# Substitutions in a minibinder against a bacterial nucleotidyltransferase domain protein

The target is a bacterial polymerase beta nucleotidyltransferase domain-containing protein: MAKTTLSQGELKKIINDVVHDLEAHKIKVDKVILYGSYAHGNPKEFSDVDIAVVSPSFARQSILKIQEALAKVMSKYLSIVEPIGCSPEDFNKADKTSFLGEIKRTGKVLYAGG

The starting binder has 82 residues: PSEAQREYERIINEARKRLEELFLLLQAGEILPQVAEAIIEEMLENPEIQESYANLPEDRKGNFRMMVAYAKKEAALHRRRQ

The predicted pose of the binder on its target:
Amino acid sequence: MAKTTLSQGELKKIINDVVHDLEAHKIKVDKVILYGSYAHGNPKEFSDVDIAVVSPSFARQSILKIQEALAKVMSKYLSIVEPIGCSPEDFNKADKTSFLGEIKRTGKVLYAGG
Amino acid sequence: PSEAQREYERIINEARKRLEELFLLLQAGEILPQVAEAIIEEMLENPEIQESYANLPEDRKGNFRMMVAYAKKEAALHRRRQ
């Protein structure tokens, strides 16, 4: 039976599996941040789980290269999860009015390494 | 990979590069968000892009969807500031 939304426990399990797979492929994960409808508590049927993956492995890489790295590792999750990636420097320096800044202000940390 | 598969991938990668350009223009304030949104919608309605996307493996489909999401979300953010 397909569910319309994921529970908190299901979400945490998926994120832990995602982090494990990323690190097994040498992508160090500093944080995974939930944003969008799941972070606001109002996901609808068919809503993807929006996450931001903060990794030093993404330093000075183009958006296109970051997406390729994420998709290669996370392909089996992409029907449920919609990831974006950024470096810790870009995340920390993000202007509060930017897309990353909004994620920093309003997102929920699901995983923090270290 | 077949000649057709290579062509599908080339078409989608060119679309991804176009989306990255729109994203950067939006960040720079050099394109109106509604113009960028119209360009994105026209791209998504393009039959050549639709056919190419439909024939890609899941990871390549994911690459395209991620870039579309980046561009759309950036445009929406700037739209809210108008």
């Amino acid at each position: 039976m397909a569910k319309t939304t994921l529970s908190q426990g299901e979400l945490k399990k998926i994120i832990n599996d995602v982090v494990h797979d990323l690190e097994a492929h040498k992508i160090k994960v500093d944080k995974v941040i939930l944003y969008g409808s799941y972070a606001h508590g109002n996901p609808k049927e068919f809503s993807d789980v929006d996450i931001a993956v903060v990794s030093p492995s993404f330093a000075r890489q183009s958006i296109l290269k970051i997406q390729e790295a994420l998709a290669k590792v996370m392909s089996k999750y992409l029907s449920i999860v919609e990831p974006i990636g950024c470096s810790p420097e870009d995340f920390n320096k993000a202007d509060k009015t930017s897309f990353l800044g909004e994620i920093k202000r309003t997102g929920k940390v699901l995983y923090a390494g270290g | 990979p077949s000649e057709a598969q290579r062509e599908y991938e080339r078409i989608i990668n060119e679309a991804r590069k176009r989306l990255e350009e729109l994203f950067l223009l939006l960040q720079a304030g050099e394109i109106l968000p509604q113009v960028a949104e119209a360009i994105i919608e026209e791209m998504l309605e393009n039959p050549e892009i639709q056919e190419s996307y439909a024939n890609l493996p899941e990871d390549r489909k994911g690459n395209f969807r991620m870039m579309v999401a980046y561009a759309k979300k950036e445009a929406a953010l700037h739209r809210r500031r108008q």

The site runs from a target helix bearing Ile63, Leu64, Glu68 and Ala71, across strand residues Asp50, Glu82 and Pro83, to Thr97, Ser98, Phe99 and Glu102. The binder lays helix 4 along this surface, with helix 1 beside the target's Ile63 and Leu64. All structures and outcomes here are computed, and none has been checked experimentally. Each variant is made from the reference, the best design so far.

## p.Glu20Tyr

With p.Glu20Tyr in place, the binder is predicted to bind far worse. Its Glu20, on helix 1, rests against target Leu64, and the tyrosine variant cannot be placed reliably. The ring may be too bulky here.

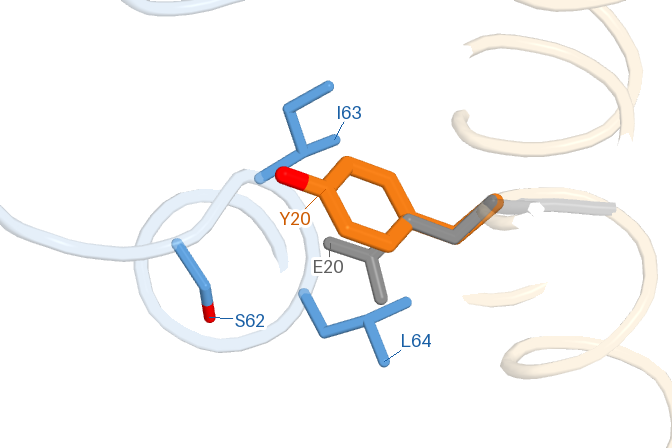
p.Glu20Tyr laid onto the reference pose, with the old side chain gray, the new one orange, and target Ser62, Ile63 and Leu64 blue. Each close-up shows one of several predicted models, with close polar atoms joined by dashes; the text follows the consensus of the predictions, so the two can differ.

## p.Met66Leu

The p.Met66Leu mutant roughly preserves predicted binding. On helix 4, leucine keeps methionine's contacts with target Gln67 and Pro83 but trades Leu70 and Ala71 for Glu82. Elsewhere, added packing may offset lost hydrogen bonds. The reference stands.

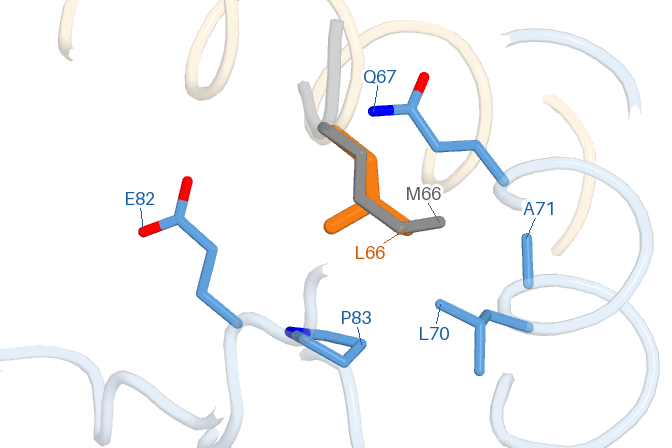
p.Met66Leu among target Gln67, Leu70, Ala71, Glu82 and Pro83.

## p.Arg81Leu

Judged against the reference, p.Arg81Leu confers no real change in modelled binding. Near the end of helix 4, leucine still meets target Thr97 but loses arginine's hydrogen bonds to it, so those seem dispensable.

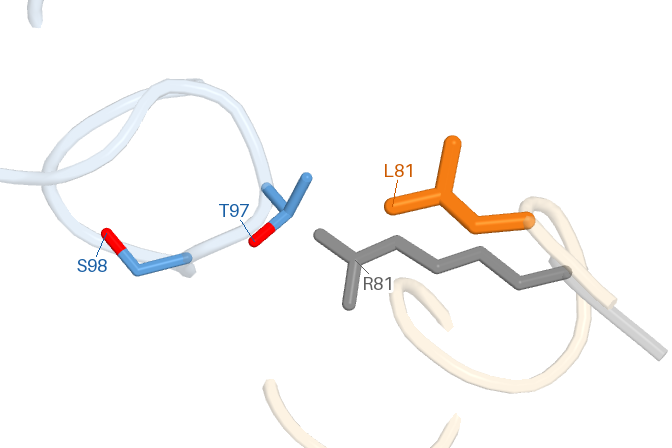
p.Arg81Leu beside target Thr97 and Ser98.

## p.Asp59Thr

p.Asp59Thr is a large predicted regression. Binder Asp59 only grazes target Ala71 and Ser75, yet the variant yields no dependable complex. The contacts do not explain this.

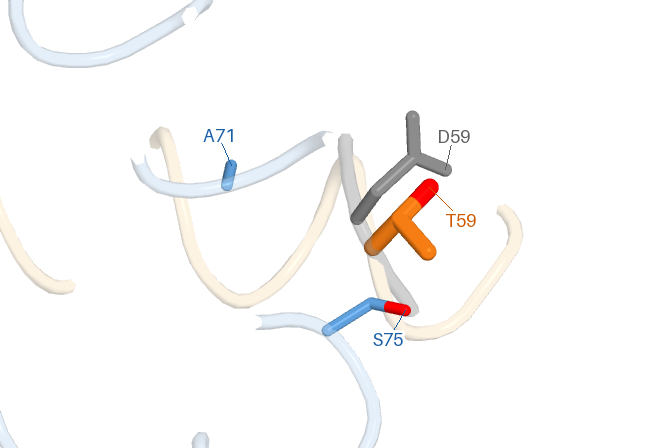
p.Asp59Thr laid onto the reference pose, near target Ala71 and Ser75.

## p.Glu58Tyr and p.Asn63Ser

With p.Glu58Tyr and p.Asn63Ser on helix 4, the binder is expected to bind worse. In the reference, its Glu58 brushes target Ser75 and its Asn63 lies against target Glu68. The variant's placement is uncertain, and neither substitution can be blamed alone.

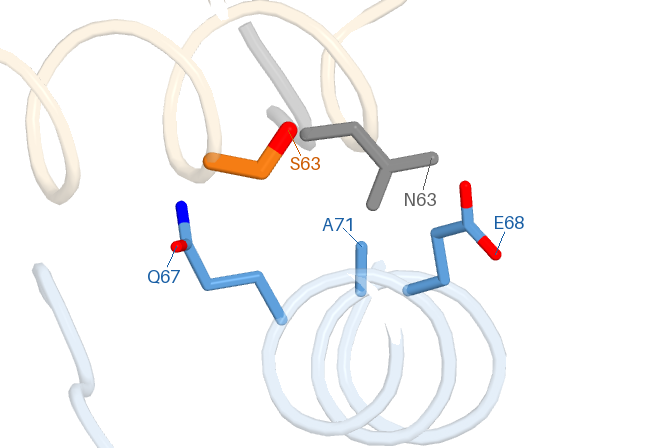
p.Asn63Ser near target Gln67, Glu68 and Ala71.

## p.Leu77Phe

In the p.Leu77Phe mutant, predicted binding is greatly enhanced. Leucine on helix 4 touches target Ser98 and Phe99, while phenylalanine also reaches Thr97 and Glu102. The broader aromatic face probably covers this patch better. Packing also grows elsewhere along the helix, although binder Arg16 loses its salt bridge to target Glu68. This becomes the reference.

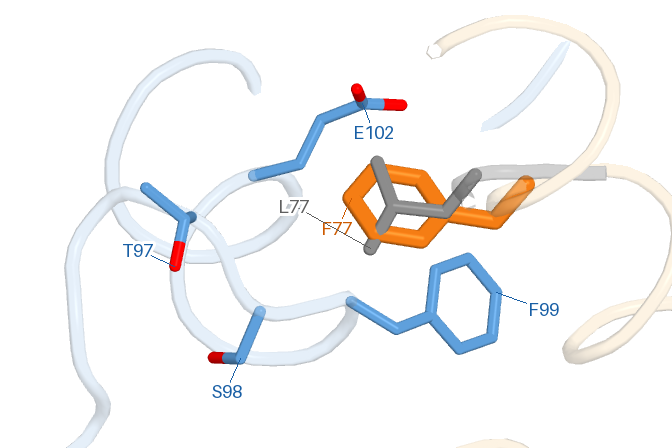
p.Leu77Phe against target Thr97, Ser98, Phe99 and Glu102.

## p.Met66Leu alongside Phe77

Against this reference, p.Met66Leu confers improved computed binding and is carried forward. Leucine retains methionine's hydrophobic partners, target Leu70, Ala71, Leu78 and Pro83, and its backbone hydrogen-bonds to Gln67. Binder Lys73 gains a salt bridge to target Glu82. The same substitution was neutral earlier, so its value appears to depend on context.

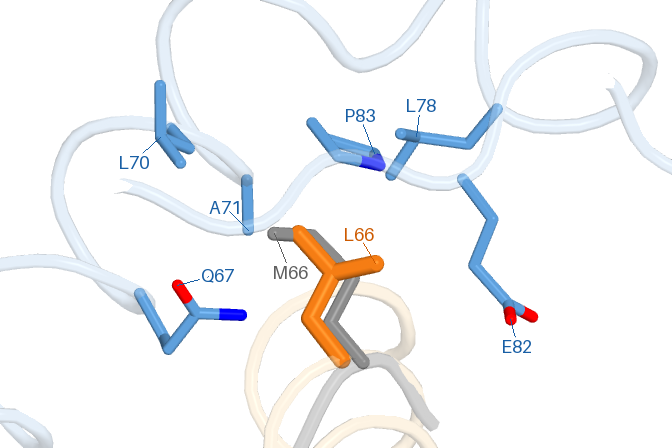
p.Met66Leu among target Gln67, Leu70, Ala71, Leu78 and Pro83.

## p.Glu20Val and p.Tyr70Glu

Together, p.Glu20Val and p.Tyr70Glu mark a steep predicted regression. Binder Glu20 contacts target Ile63 and Leu64, while binder Tyr70, on helix 4, spans target Ile63, Gln67, Ile84 and Phe99. No convincing arrangement emerges for the variant. A charge on that largely hydrophobic surface could be costly, but the two effects are not separated.

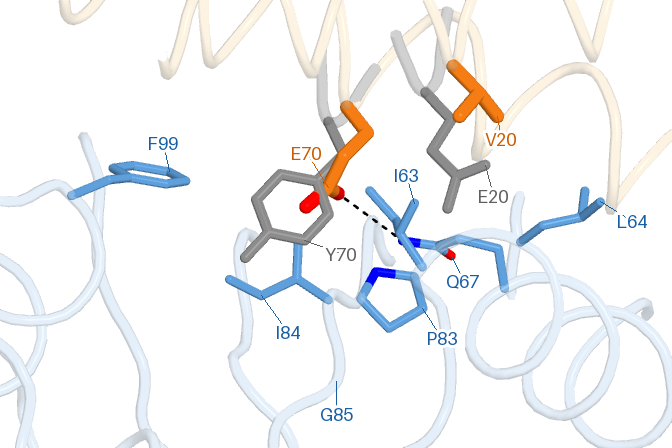
p.Glu20Val and p.Tyr70Glu with target Ile63, Leu64, Gln67, Ile84 and Phe99.

## p.Lys17Glu

With p.Lys17Glu, the binder is expected to bind about as well. Either side chain on helix 1 only skims target Leu64, which may be why reversing the charge is tolerated.

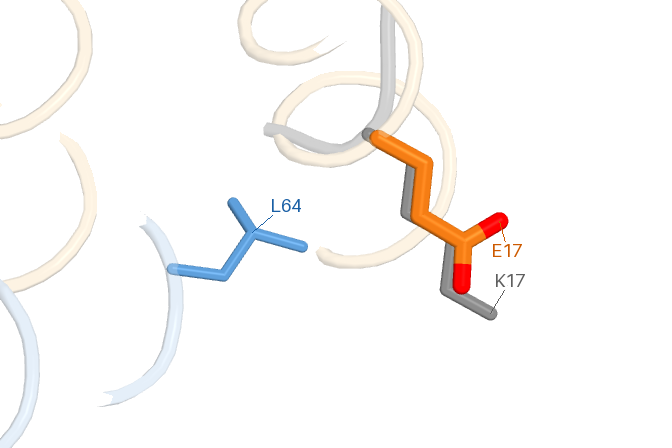
p.Lys17Glu near target Leu64.

## p.Phe23Ile and p.Asn63Ala

The double mutant p.Phe23Ile and p.Asn63Ala shows enhanced predicted binding. Isoleucine on helix 1 keeps the contact with target Ile63, while alanine largely withdraws from target Glu68. Binder Arg16 regains its salt bridge to that glutamate, and binder Glu20 hydrogen-bonds to the backbone of target Ile63 and Leu64, though binder Leu66 loses its backbone bond. Smaller side chains may let helix 1 settle better, but neither earns the credit alone. Both enter the reference.

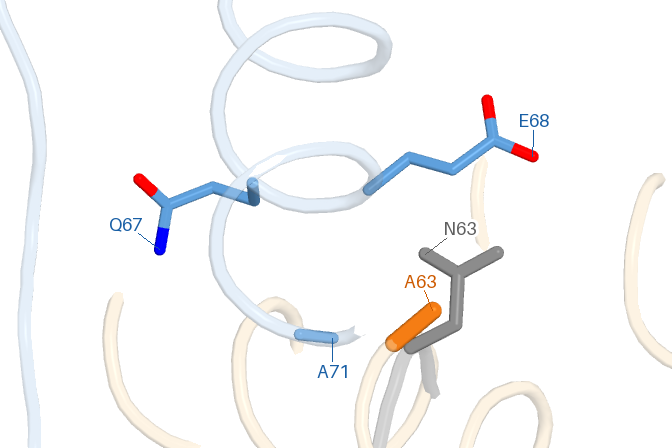
p.Asn63Ala near target Gln67, Glu68 and Ala71.

## p.Phe77Leu

Compared with the reference, p.Phe77Leu confers little change in modelled binding. Leucine gives up target Thr97 and Glu102 but holds Ser98 and Phe99. Given the ring's earlier benefit, this is surprising; perhaps the intervening substitutions make it less necessary. Phenylalanine stays.

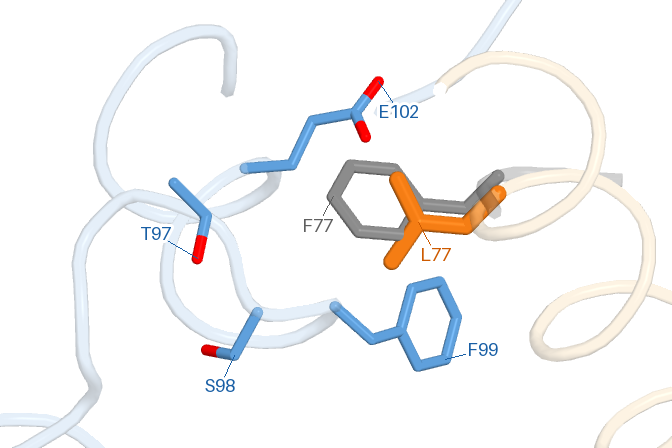
p.Phe77Leu with target Thr97, Ser98, Phe99 and Glu102.

## p.Leu66Lys and p.Phe77Gln

Pairing p.Leu66Lys with p.Phe77Gln is a severe predicted regression, with no trustworthy docking. The original side chains cover the target patches around Leu70 and Phe99, respectively. Charged or polar replacements probably suit these poorly, though either could dominate the loss.

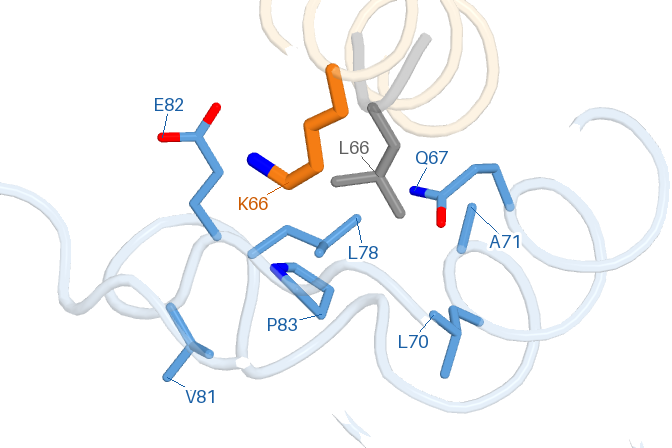
p.Leu66Lys among target Leu70, Ala71, Leu78 and Pro83.

## p.Met67Gln and p.Lys73Arg

With p.Met67Gln and p.Lys73Arg on helix 4, the binder is predicted to bind worse. Methionine touches target Ile63, Leu64 and Gln67, whereas the more polar glutamine retains only Leu64. Arginine keeps lysine's salt bridges to target Asp50 and Glu82 and its Phe99 contact, but loses packing against Tyr35 and Asp50. Either loss could matter.

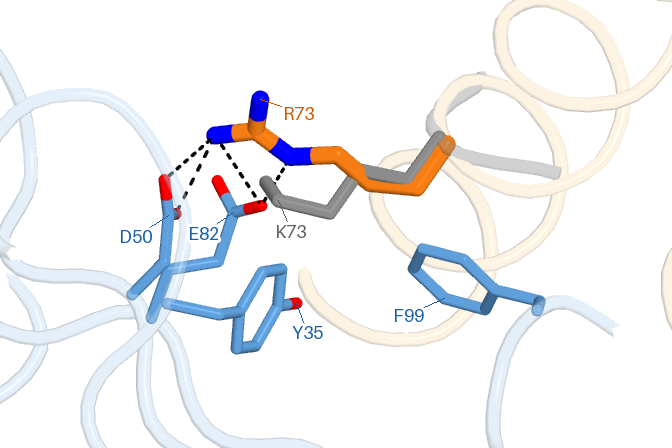
p.Lys73Arg with target Tyr35, Asp50, Glu82 and Phe99.

## p.Arg16Met and p.Lys73Arg

In the mutant carrying p.Arg16Met and p.Lys73Arg, computed binding is essentially preserved. Methionine still leans on target Leu64, without the hydrogen bond to its backbone or the salt bridge to Glu68. Binder Arg73 behaves as before, which points to p.Met67Gln as the likelier cause of the previous decline.

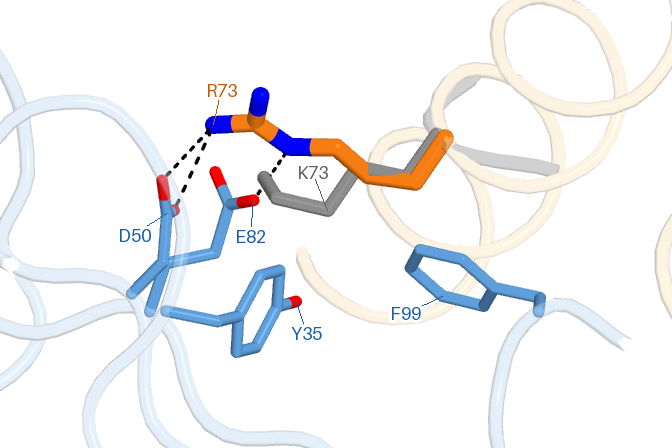
p.Lys73Arg facing target Tyr35, Asp50, Glu82 and Phe99.

## p.Glu20Asp

Judged against the reference, p.Glu20Asp leaves predicted binding about level. The shorter acid loses the hydrogen bond to the backbone of target Ile63, but keeps its bond and packing with Leu64, which apparently suffice.

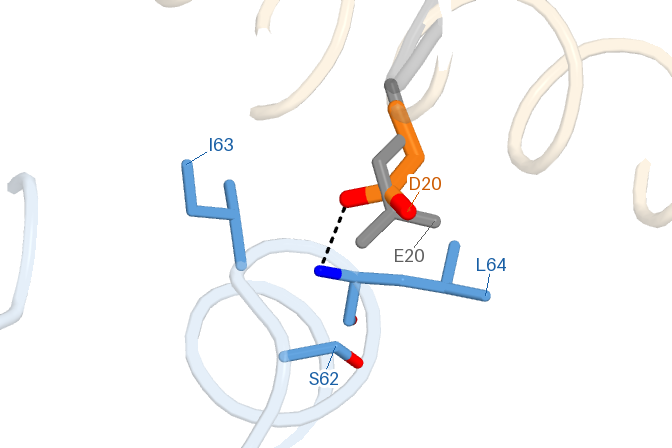
p.Glu20Asp beside target Ser62, Ile63 and Leu64.

## p.Pro47Lys and p.Arg81Asn

p.Pro47Lys with p.Arg81Asn amounts to no appreciable predicted change. Binder position 47, on helix 3, makes no lasting target contact either way. Arg81 touches target Thr97 but sits near the like-charged Arg105, while asparagine merely grazes Glu102. Lost packing and relieved repulsion may cancel.

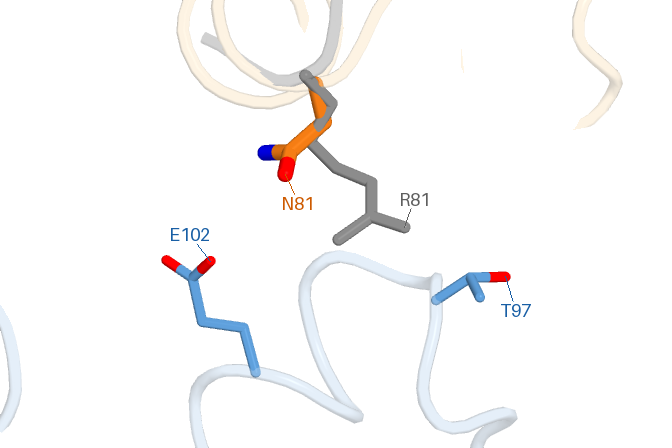
p.Arg81Asn near target Thr97 and Glu102.

## p.Lys73Trp and p.Phe77Val

With p.Lys73Trp and p.Phe77Val, the binder is expected to bind far worse, and its position is unresolved. Tryptophan cannot replace lysine's salt bridges to target Asp50 and Glu82, and valine offers less surface to the Phe99 patch. Either or both may be responsible.

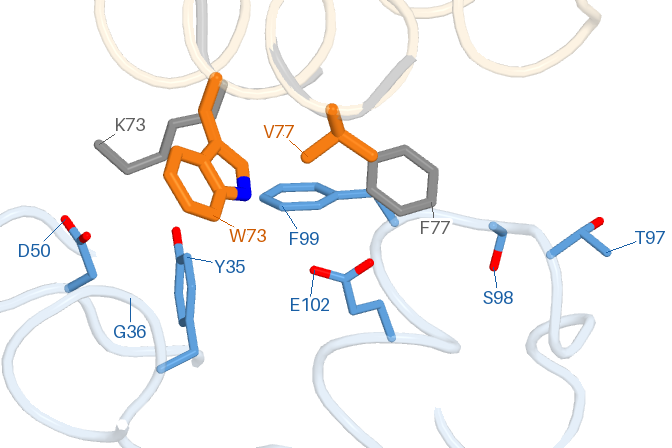
p.Lys73Trp and p.Phe77Val laid onto the reference pose, with target Tyr35, Asp50, Ser98 and Phe99.

## p.Leu66Val

The p.Leu66Val mutant broadly preserves modelled binding. Valine keeps target Ala71, Leu78 and Pro83 and exchanges Leu70 for Gln67, while binder Lys73 loses its bridge to target Glu82. A smaller hydrophobic residue seems adequate, but leucine stays.

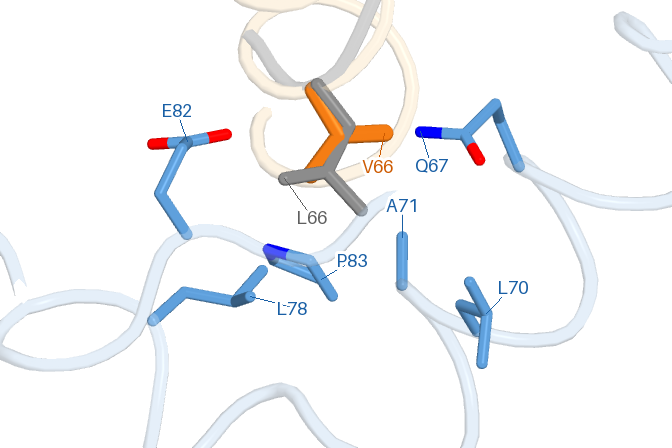
p.Leu66Val among target Gln67, Leu70, Ala71, Leu78 and Pro83.

## What this target wants from a binder

The best design carries p.Phe23Ile, p.Asn63Ala, p.Met66Leu and p.Leu77Phe. It has a confidently modelled interface and is predicted to bind far better than the start.

Its sequence is: PSEAQREYERIINEARKRLEELILLLQAGEILPQVAEAIIEEMLENPEIQESYANLPEDRKGAFRLMVAYAKKEAAFHRRRQ

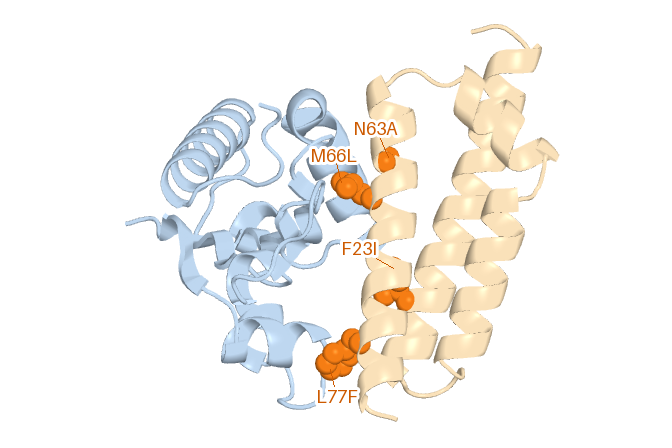
The final complex, with the target pale blue, the binder pale orange and side chains that differ from the start as orange spheres.

The predictions favor a largely hydrophobic face on binder helix 4. Position 66 suits leucine or valine against target Ala71, Leu78 and Pro83, and position 77 suits phenylalanine against target Phe99, although leucine serves in the final background. Binder Met67 and Tyr70 cover target Ile63, and a positive residue at 73 pairs with target Asp50 and Glu82. On helix 1, the predictions favor an acid at 20, beside the backbone of target Leu64. Binder Ile23 and Ala63 are favored as a pair, while positions 16, 17, 47 and 81 tolerate the changes tried.

The predictions disfavor tyrosine at binder position 20 and threonine at 59. Less certainly, because the evidence comes from paired substitutions, they argue against charged or strongly polar replacements at 66, 67, 70 and 77, and against exchanging the charge at 73 for a bulky ring.